Interviewer: The target is the C-terminal domain of a family 10 glycosyltransferase (fucosyltransferase) from Hyphomicrobiales.

Target sequence: MTRKIVQLTSNNNLEFFFRQTPKGDGIWGDNQFDLVDGRHHADWLVAYDEPNKICETDLPRERRILFRTEPKSIKYYSADFLNQFGAVVSIDDNPSFDGQTILSQVALPWMYGLDFERPQEAYQWDALAADRAVPHKGELSVVCSTKNMNINQSRRIRFLSMLKEALGDRITLYGRGFRPIADKREAIDGYRYHLVLENNLLKDGWTEKLADPILGGVFPISAGSPNLGDYFNPEGFASIDITKPRQAVAKVLDILDRDLAMKAGAAMKENKQRLMQQNNFFSLCSRVIETIETRQGDGDFQRLERAFSFCPNRVPKWKKLCSVPKPLRPVSRKMYLSLFERQ

Starting binder: MSEEEIRAFSRFLAEALRELAEFIADGEVDYEEELREMAEVLVDMGLSEEEIDRIFEYFRRGESSGRRRLTRRELRRIERELRREIRRALQ

This is the structural model for those sequences.
Amino acid sequence: MTRKIVQLTSNNNLEFFFRQTPKGDGIWGDNQFDLVDGRHHADWLVAYDEPNKICETDLPRERRILFRTEPKSIKYYSADFLNQFGAVVSIDDNPSFDGQTILSQVALPWMYGLDFERPQEAYQWDALAADRAVPHKGELSVVCSTKNMNINQSRRIRFLSMLKEALGDRITLYGRGFRPIADKREAIDGYRYHLVLENNLLKDGWTEKLADPILGGVFPISAGSPNLGDYFNPEGFASIDITKPRQAVAKVLDILDRDLAMKAGAAMKENKQRLMQQNNFFSLCSRVIETIETRQGDGDFQRLERAFSFCPNRVPKWKKLCSVPKPLRPVSRKMYLSLFERQ
Amino acid sequence: MSEEEIRAFSRFLAEALRELAEFIADGEVDYEEELREMAEVLVDMGLSEEEIDRIFEYFRRGESSGRRRLTRRELRRIERELRREIRRALQ
């Protein structure tokens, strides 16, 4: 077999992505993905968010792909960093980047069936694909954290409070500050619906928070990206808009009272197939490579004689300063200095 | 805050402004939006006019962040525009 070799690198632990391949081996179609941070003789390099500090490559710029995992509202990526790559996959534009931007959902590791304290017991592909009968626990669940302070977190907390008041015991809350969990299964298995509260409302911005209930075969009610229908059959999920929180609460009640999930079984199974076959990291990355090859031609490239090492993404001081949430800005100068020193 | 802490904080803010000015000079950012946001941050911190003057003193004397050298004319323009935005934000 003469598969293309794809050097995969990240400042994040990507070992758990490999659950997204049928044998856990990083093979997807014509591509072999190898998690390698040192010098590697490959056909493509794919960096997830940022390459590892020690990553080296002999590939020219046109063979380097960045998956920019955070929206611009969350993380700054400098021109000097982005321009080390020939293509950037991202949910929003890259005005300082002089290469190819490919707008798309940026795939994330699935958390369903993964307990970080017991990684050897993680659900692999076959366990993720399986239909399992599980004991009933309740009607609607949600995972929410009280940790981050920003305008989107305030909207989510306000909405969740209103929803809890309207639903009472029909909704079960999980996460830090509620019922702690080690594995998303604890908050998904046994529920008929799962409320997906995304950190952003951007087009193409859906995350593992949506993927996890799809994997669990639980009907997602999503507060997030407006274009989920570009990825999934809309009969297998529902969308709400928490910027209109009273209407969103009413819609959740309507979904539950009408039991929309009752007729959604086939669509939910279809959406699990779409996720596992078309909307995982390896399938997406393989399509990105194919897109670039179609645009550039399937020609030869010249390897660098000397290893290339990446410069890190450097967040400017004024971006760090402006990132302090407005309610915290009047706080003492000592607090501001402490916040900036942590970054 | 001690005098040393005030000086250190003013120097940090001036370095942030110098870095922003270099990005503006490169044409990499929308300077109106960035200056307005920065002015809002400075106002929200409750800085005195003396503290703002000290920040701009350091800004004028500061070293390049390594992106671009700023001319004296560019530095004066950015200071003038940012002071305008600060005054606007205080209304």

Designer: Every structure and binding outcome here is a model's prediction, not a measurement.

Interviewer: What do the binder mutations p.Ala16Trp and p.Glu19Met do?

Designer: Together they are predicted to impair binding. In helix 1, Ala16 rests against the target's Lys317 and Trp318, and Glu19 hydrogen-bonds to the Lys317 backbone. Tryptophan may crowd the site, and methionine cannot keep that bond, but the mutant has no reliable placement to inspect.

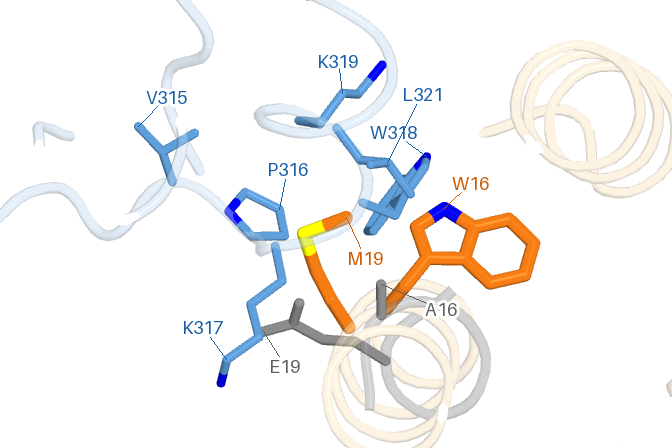
Mutations p.Ala16Trp and p.Glu19Met overlaid on the baseline pose near target Lys317 and Trp318, with old side chains gray, new ones orange and target residues blue. Only one of the repeated predictions is pictured each time, with dashes for its possible hydrogen bonds; the description keeps to bonds found in a majority of the models.

Interviewer: And p.Met1Trp with p.Met45Gln?

Designer: Predicted affinity falls, and the pose becomes uncertain. Met1 touches the target's Arg333, while Met45, in helix 2, meets its Leu321 and Tyr336. Polar glutamine may suit that hydrophobic patch poorly, though either mutation could be responsible.

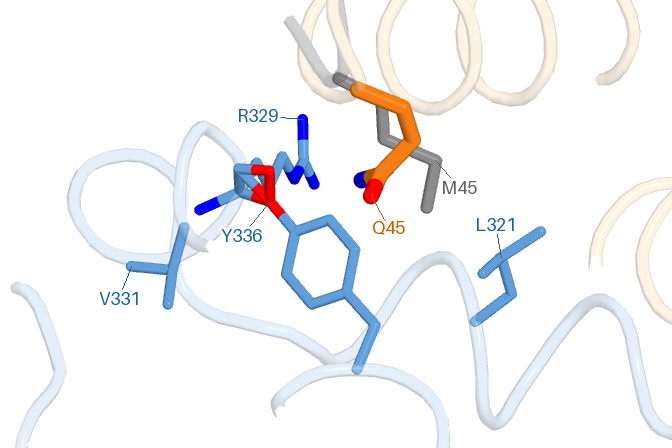
Mutation p.Met45Gln overlaid on the baseline pose beside target Leu321 and Tyr336.

Interviewer: What about p.Phe23Tyr with p.Met45Tyr?

Designer: This mutant is a poorer predicted binder, with no dependable pose. Phe23, in helix 1, lies against the target's Pro316 and Trp318. Tyrosine adds a hydroxyl there and replaces a flexible chain with a rigid ring at 45; either might fit badly.

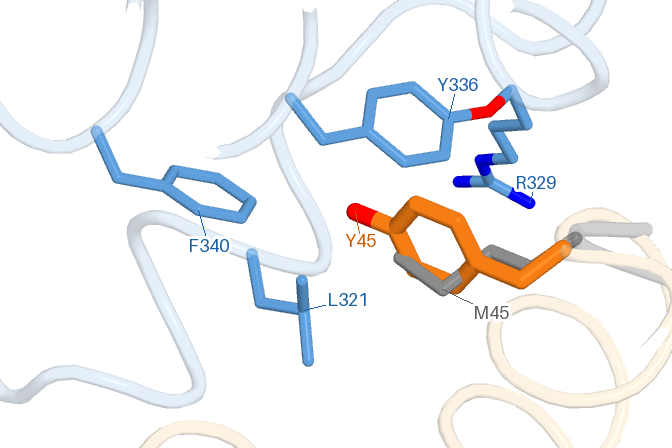
Mutation p.Met45Tyr overlaid on the baseline pose near target Leu321 and Tyr336.

Interviewer: Suppose p.Phe23Tyr comes with p.Val41Gly?

Designer: The pair is predicted to diminish binding, and the model cannot settle on a pose. Val41 contacts the target's Leu321, Cys322 and Arg329. Glycine removes that side chain and may loosen helix 2, so the tyrosine's own effect remains unknown.

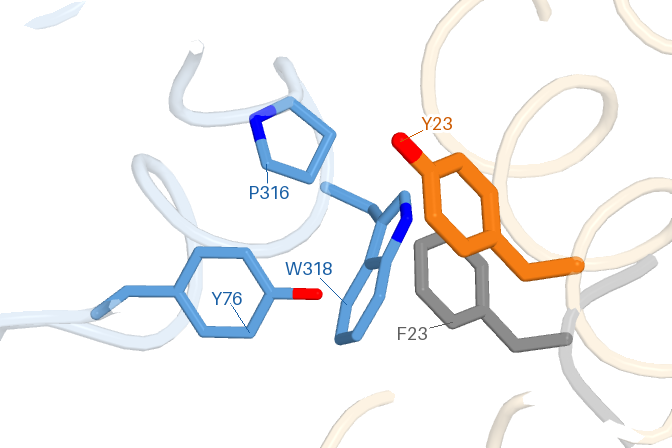
Mutation p.Phe23Tyr near target Tyr76, Pro316 and Trp318.

Interviewer: How does p.Glu40Met fare?

Designer: Predicted binding is about the same, so the baseline stays. Helix 2 loses Glu40's salt bridge to the target's Lys326, and methionine only grazes its Arg329. The binder's Glu19 gains a hydrogen bond to the target's Trp318 backbone. That salt bridge looks dispensable.

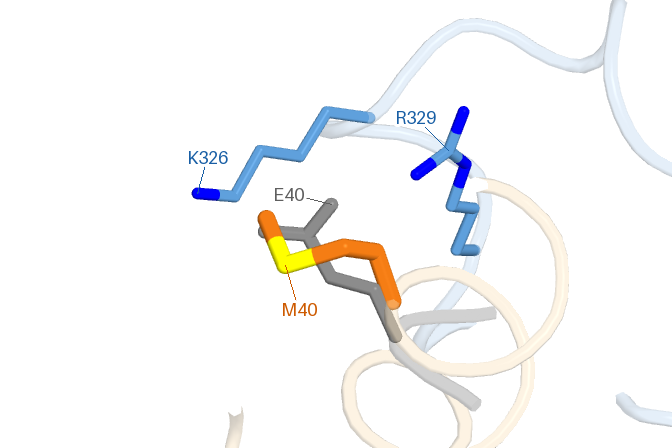
Mutation p.Glu40Met beside target Lys326 and Arg329.

Interviewer: And p.Asp44Trp, one turn along?

Designer: By the model, it is less likely to bind. Asp44 lies against the target's Arg329 and forms a salt bridge with it. Losing the charge or adding bulk could explain the result, but the new pose is too uncertain to say which.

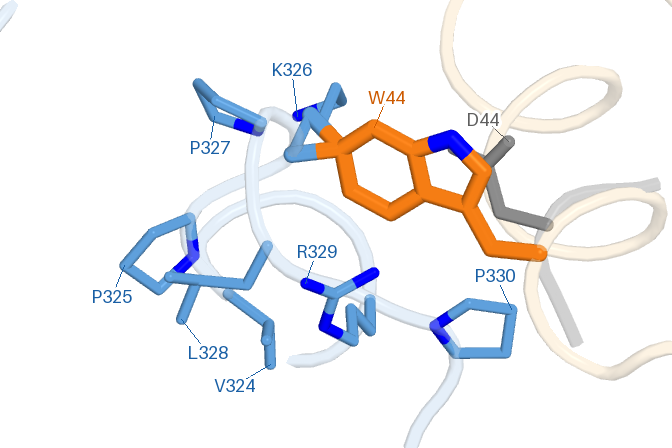
Mutation p.Asp44Trp near target Lys326, Arg329 and Pro330.

Interviewer: What happens with p.Glu28Trp and p.Glu37Asp?

Designer: They are predicted to improve binding, and both enter the baseline. Glu28, in a loop, touched only the target's Ala79; tryptophan reaches its Lys72, Tyr76, Tyr77, Asn94 and Pro95. The binder's Asp26 also gains contact with target Pro95 and a hydrogen bond to Ser96. In helix 2, the shorter Asp37 largely withdraws from target Cys322, and Glu34 loses its salt bridge to target Lys319. A broad ring among tyrosines and proline is a plausible source of the gain, though neither mutation is tested alone.

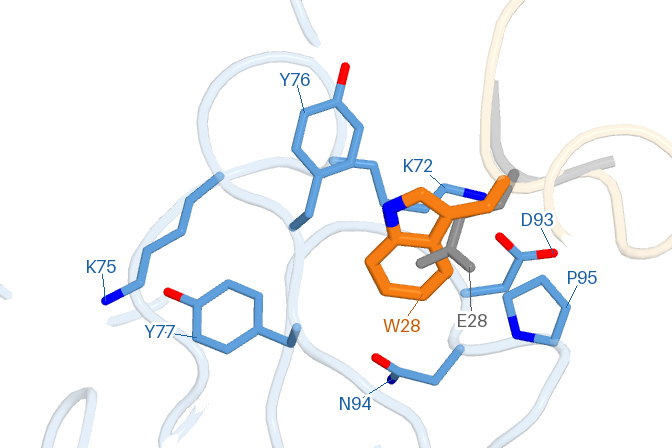
Mutation p.Glu28Trp, with the old binder overlaid on the new pose, near target Lys72, Tyr76, Tyr77 and Pro95.

Interviewer: What does p.Glu51Ala do?

Designer: It lowers predicted affinity and leaves the placement unclear. Glu51, in helix 3, forms a salt bridge with the target's Arg333. Alanine cannot, which suggests this charge pair helps hold the binder.

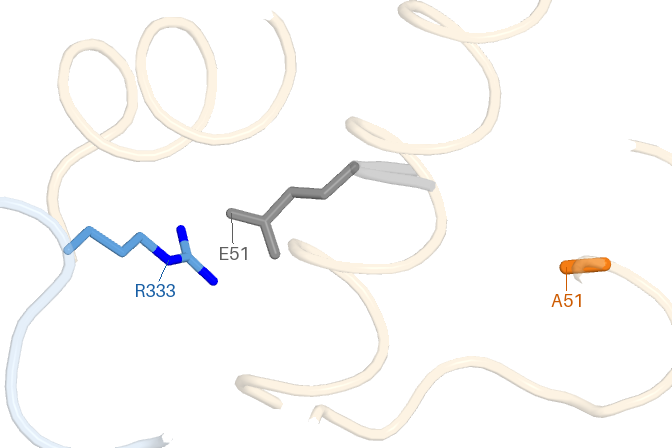
Mutation p.Glu51Ala overlaid on the baseline pose beside target Arg333.

Interviewer: How about p.Phe9Trp?

Designer: Predicted affinity hardly moves, and the baseline keeps phenylalanine. The larger ring in helix 1 retains the target's Arg333 and Tyr336 but loses its Leu337, while binder Asp26 loses its bond to target Ser96. Either aromatic seems acceptable.

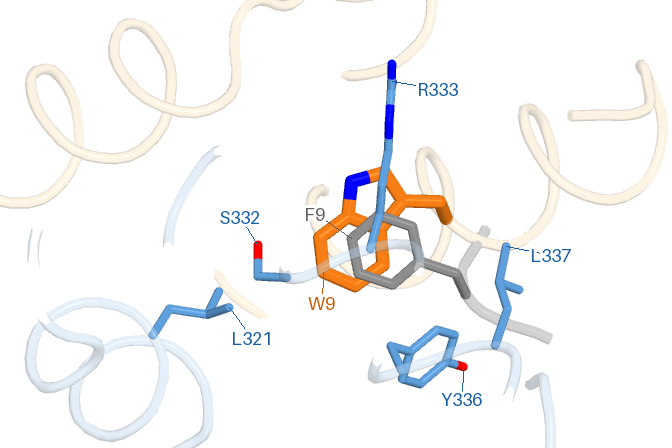
Mutation p.Phe9Trp beside target Arg333, Tyr336 and Leu337.

Interviewer: And p.Met45Val?

Designer: It is predicted to impair binding, with no trustworthy pose. In this baseline, Met45 touches the target's Tyr336. Valine is hydrophobic too, but shorter and branched, so methionine's reach and flexibility may matter.

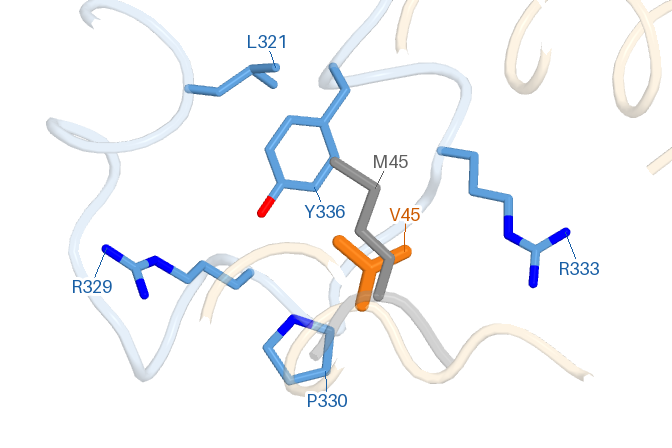
Mutation p.Met45Val near target Leu321 and Tyr336.

Interviewer: What comes of p.Leu47Phe?

Designer: A poorer predicted binder, which the model cannot place with confidence. Leu47, in a loop, only brushes the target's Arg333, so the contacts do not explain this.

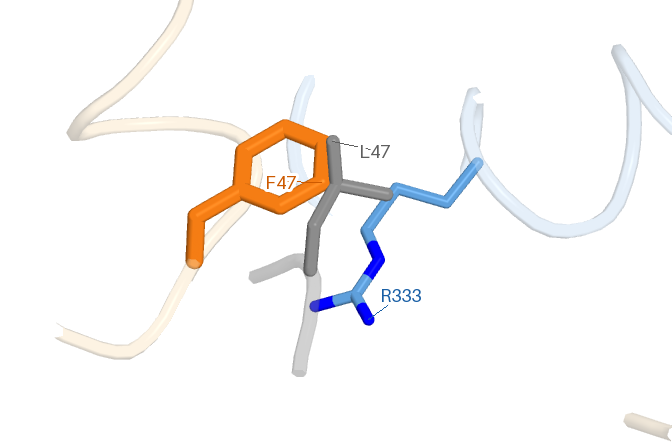
Mutation p.Leu47Phe near target Arg333.

Interviewer: What about p.Glu5Ser with p.Glu19Val?

Designer: Predicted affinity falls sharply, and no clear pose emerges. In helix 1, Glu5 forms a salt bridge with the target's Lys334, and Glu19 hydrogen-bonds to its backbone at Lys317 and Trp318. Serine lacks the charge and valine cannot make those bonds; either loss may contribute.

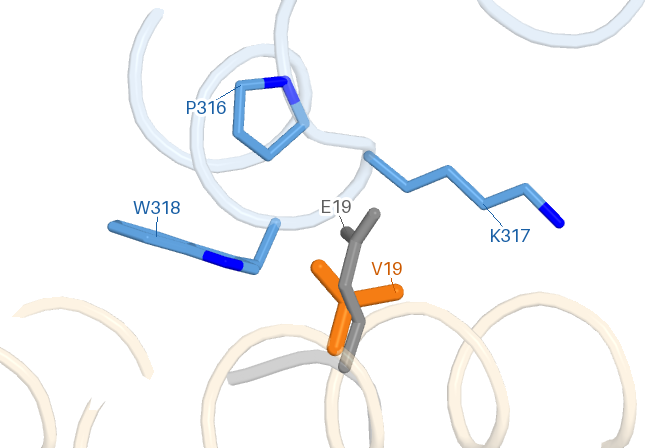
Mutation p.Glu19Val overlaid on the baseline pose beside target Pro316, Lys317 and Trp318.

Interviewer: How does p.Phe23His do?

Designer: It is predicted to boost binding greatly and joins the baseline. Phenylalanine simply lay against the target's Pro316 and Trp318. Histidine keeps Pro316, adds Tyr76 and hydrogen-bonds to Trp318, so a compact polar ring seems to suit this spot. The binder's Asp26 trades its bond to target Ser96 for a backbone bond to Lys72. Binder Glu33 reaches target Asn150, while Ala16 loses touch with target Trp318.

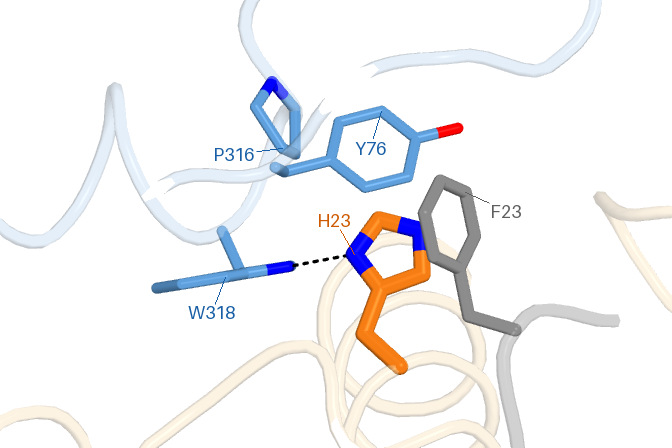
Mutation p.Phe23His among target Tyr76, Pro316 and Trp318.

Interviewer: And p.Val41His with p.Glu51Tyr?

Designer: That mutant is far less likely to bind, by the model. His41 keeps the target's Leu321 and Cys322 and hydrogen-bonds to the Leu321 backbone, but loses Arg329. Tyr51 gives up the Arg333 salt bridge and finds no stable partner. The binder shifts: its Ala16 regains target Trp318, but Met1 and Phe9 leave target Arg333, and Phe9 also leaves Tyr336. The lost bridge fits the result with alanine at 51, though His41 may share responsibility.

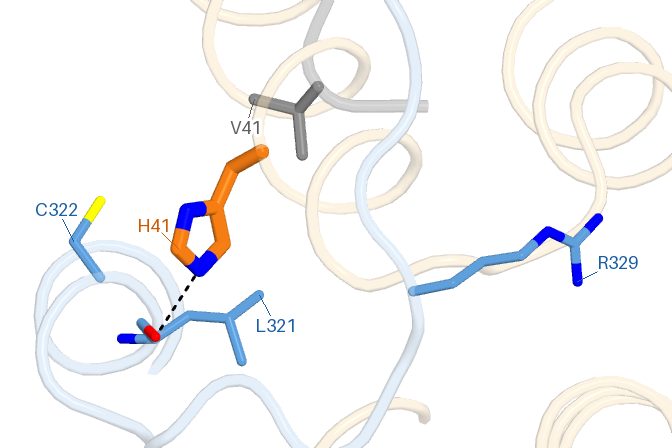
Mutation p.Val41His beside target Leu321, Cys322 and Arg329.

Interviewer: What does p.Ala16Leu do?

Designer: Predicted affinity rises, and leucine is carried forward. Alanine now touches only the target's Lys317; leucine also reaches Trp318 and Leu321, probably filling a hydrophobic gap. Binder His23 gains a hydrogen bond to target Tyr76. Target Leu321 picks up the binder's Met45 but loses Phe12 and Leu13, and binder Glu15 drops its salt bridge to target Lys317.

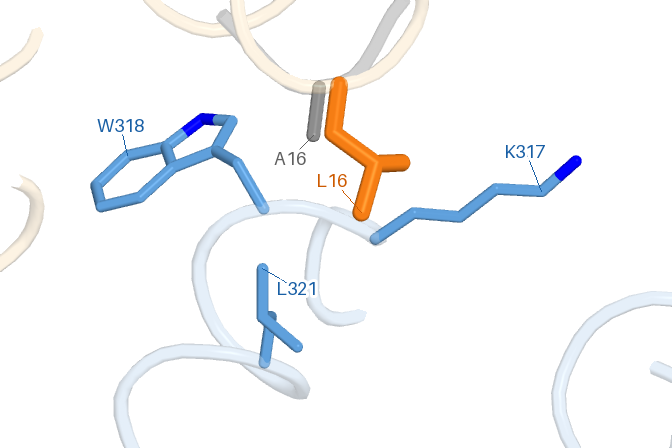
Mutation p.Ala16Leu beside target Lys317, Trp318 and Leu321.

Interviewer: And p.Leu20Ile with p.Asp26Gly?

Designer: They are predicted to diminish binding severely, leaving the pose unresolved. In helix 1, Leu20 rests on the target's Trp318, while Asp26 touches its Pro95 and bonds through the backbone to Lys72. Isoleucine's branching could spoil the fit, or glycine could loosen the helix end.

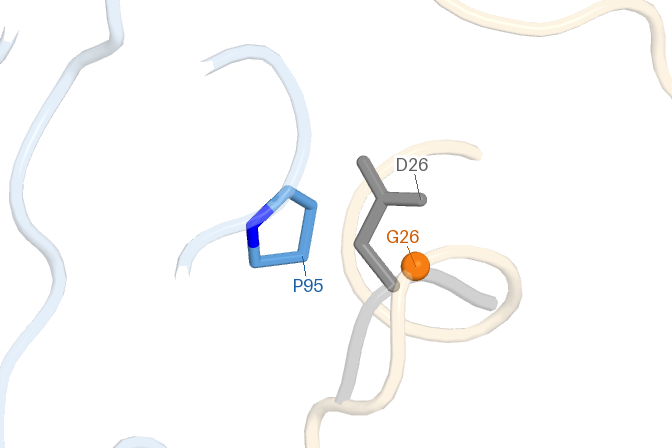
Mutation p.Asp26Gly overlaid on the baseline pose beside target Pro95.

Interviewer: Which design comes out best?

Designer: The one carrying p.Ala16Leu, p.Phe23His, p.Glu28Trp and p.Glu37Asp. It is a far better predicted binder than the start, with a confidently modelled interface.

Final binder: MSEEEIRAFSRFLAELLRELAEHIADGWVDYEEELRDMAEVLVDMGLSEEEIDRIFEYFRRGESSGRRRLTRRELRRIERELRREIRRALQ

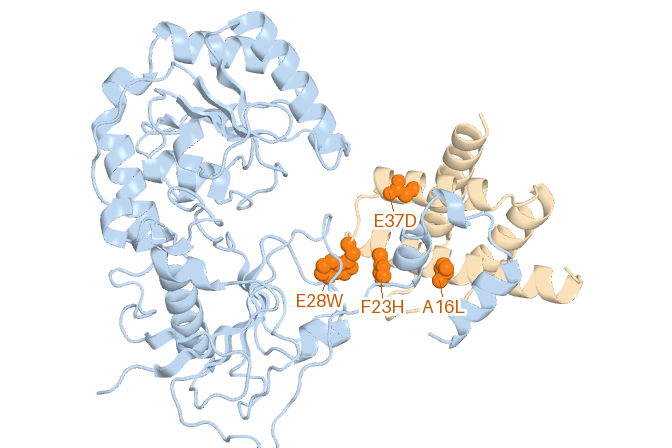
The final complex, with the target pale blue, the binder pale orange and side chains that differ from the start as orange spheres.

Interviewer: What does this target want from a binder?

Designer: The predictions favor hydrophobic cover for the target's Trp318 and Leu321, supplied by the binder's Leu16, Leu20, Met38, Val41 and Met45. They favor histidine at 23, hydrogen-bonding to target Tyr76 and Trp318, and probably tryptophan at 28, against target Tyr76, Tyr77 and Pro95. Position 9 accepts either large aromatic tested beside target Arg333 and Tyr336.

They also favor acids at binder positions 44 and 51, paired with target Arg329 and Arg333; the acid at 40 seems optional. Glu19's bonds to the target backbone look worth keeping, although it only ever changes alongside another residue. Avoid removing those acids at 19, 44 and 51, shortening Met45 or enlarging Leu47, and be wary of glycine at 26 or 41.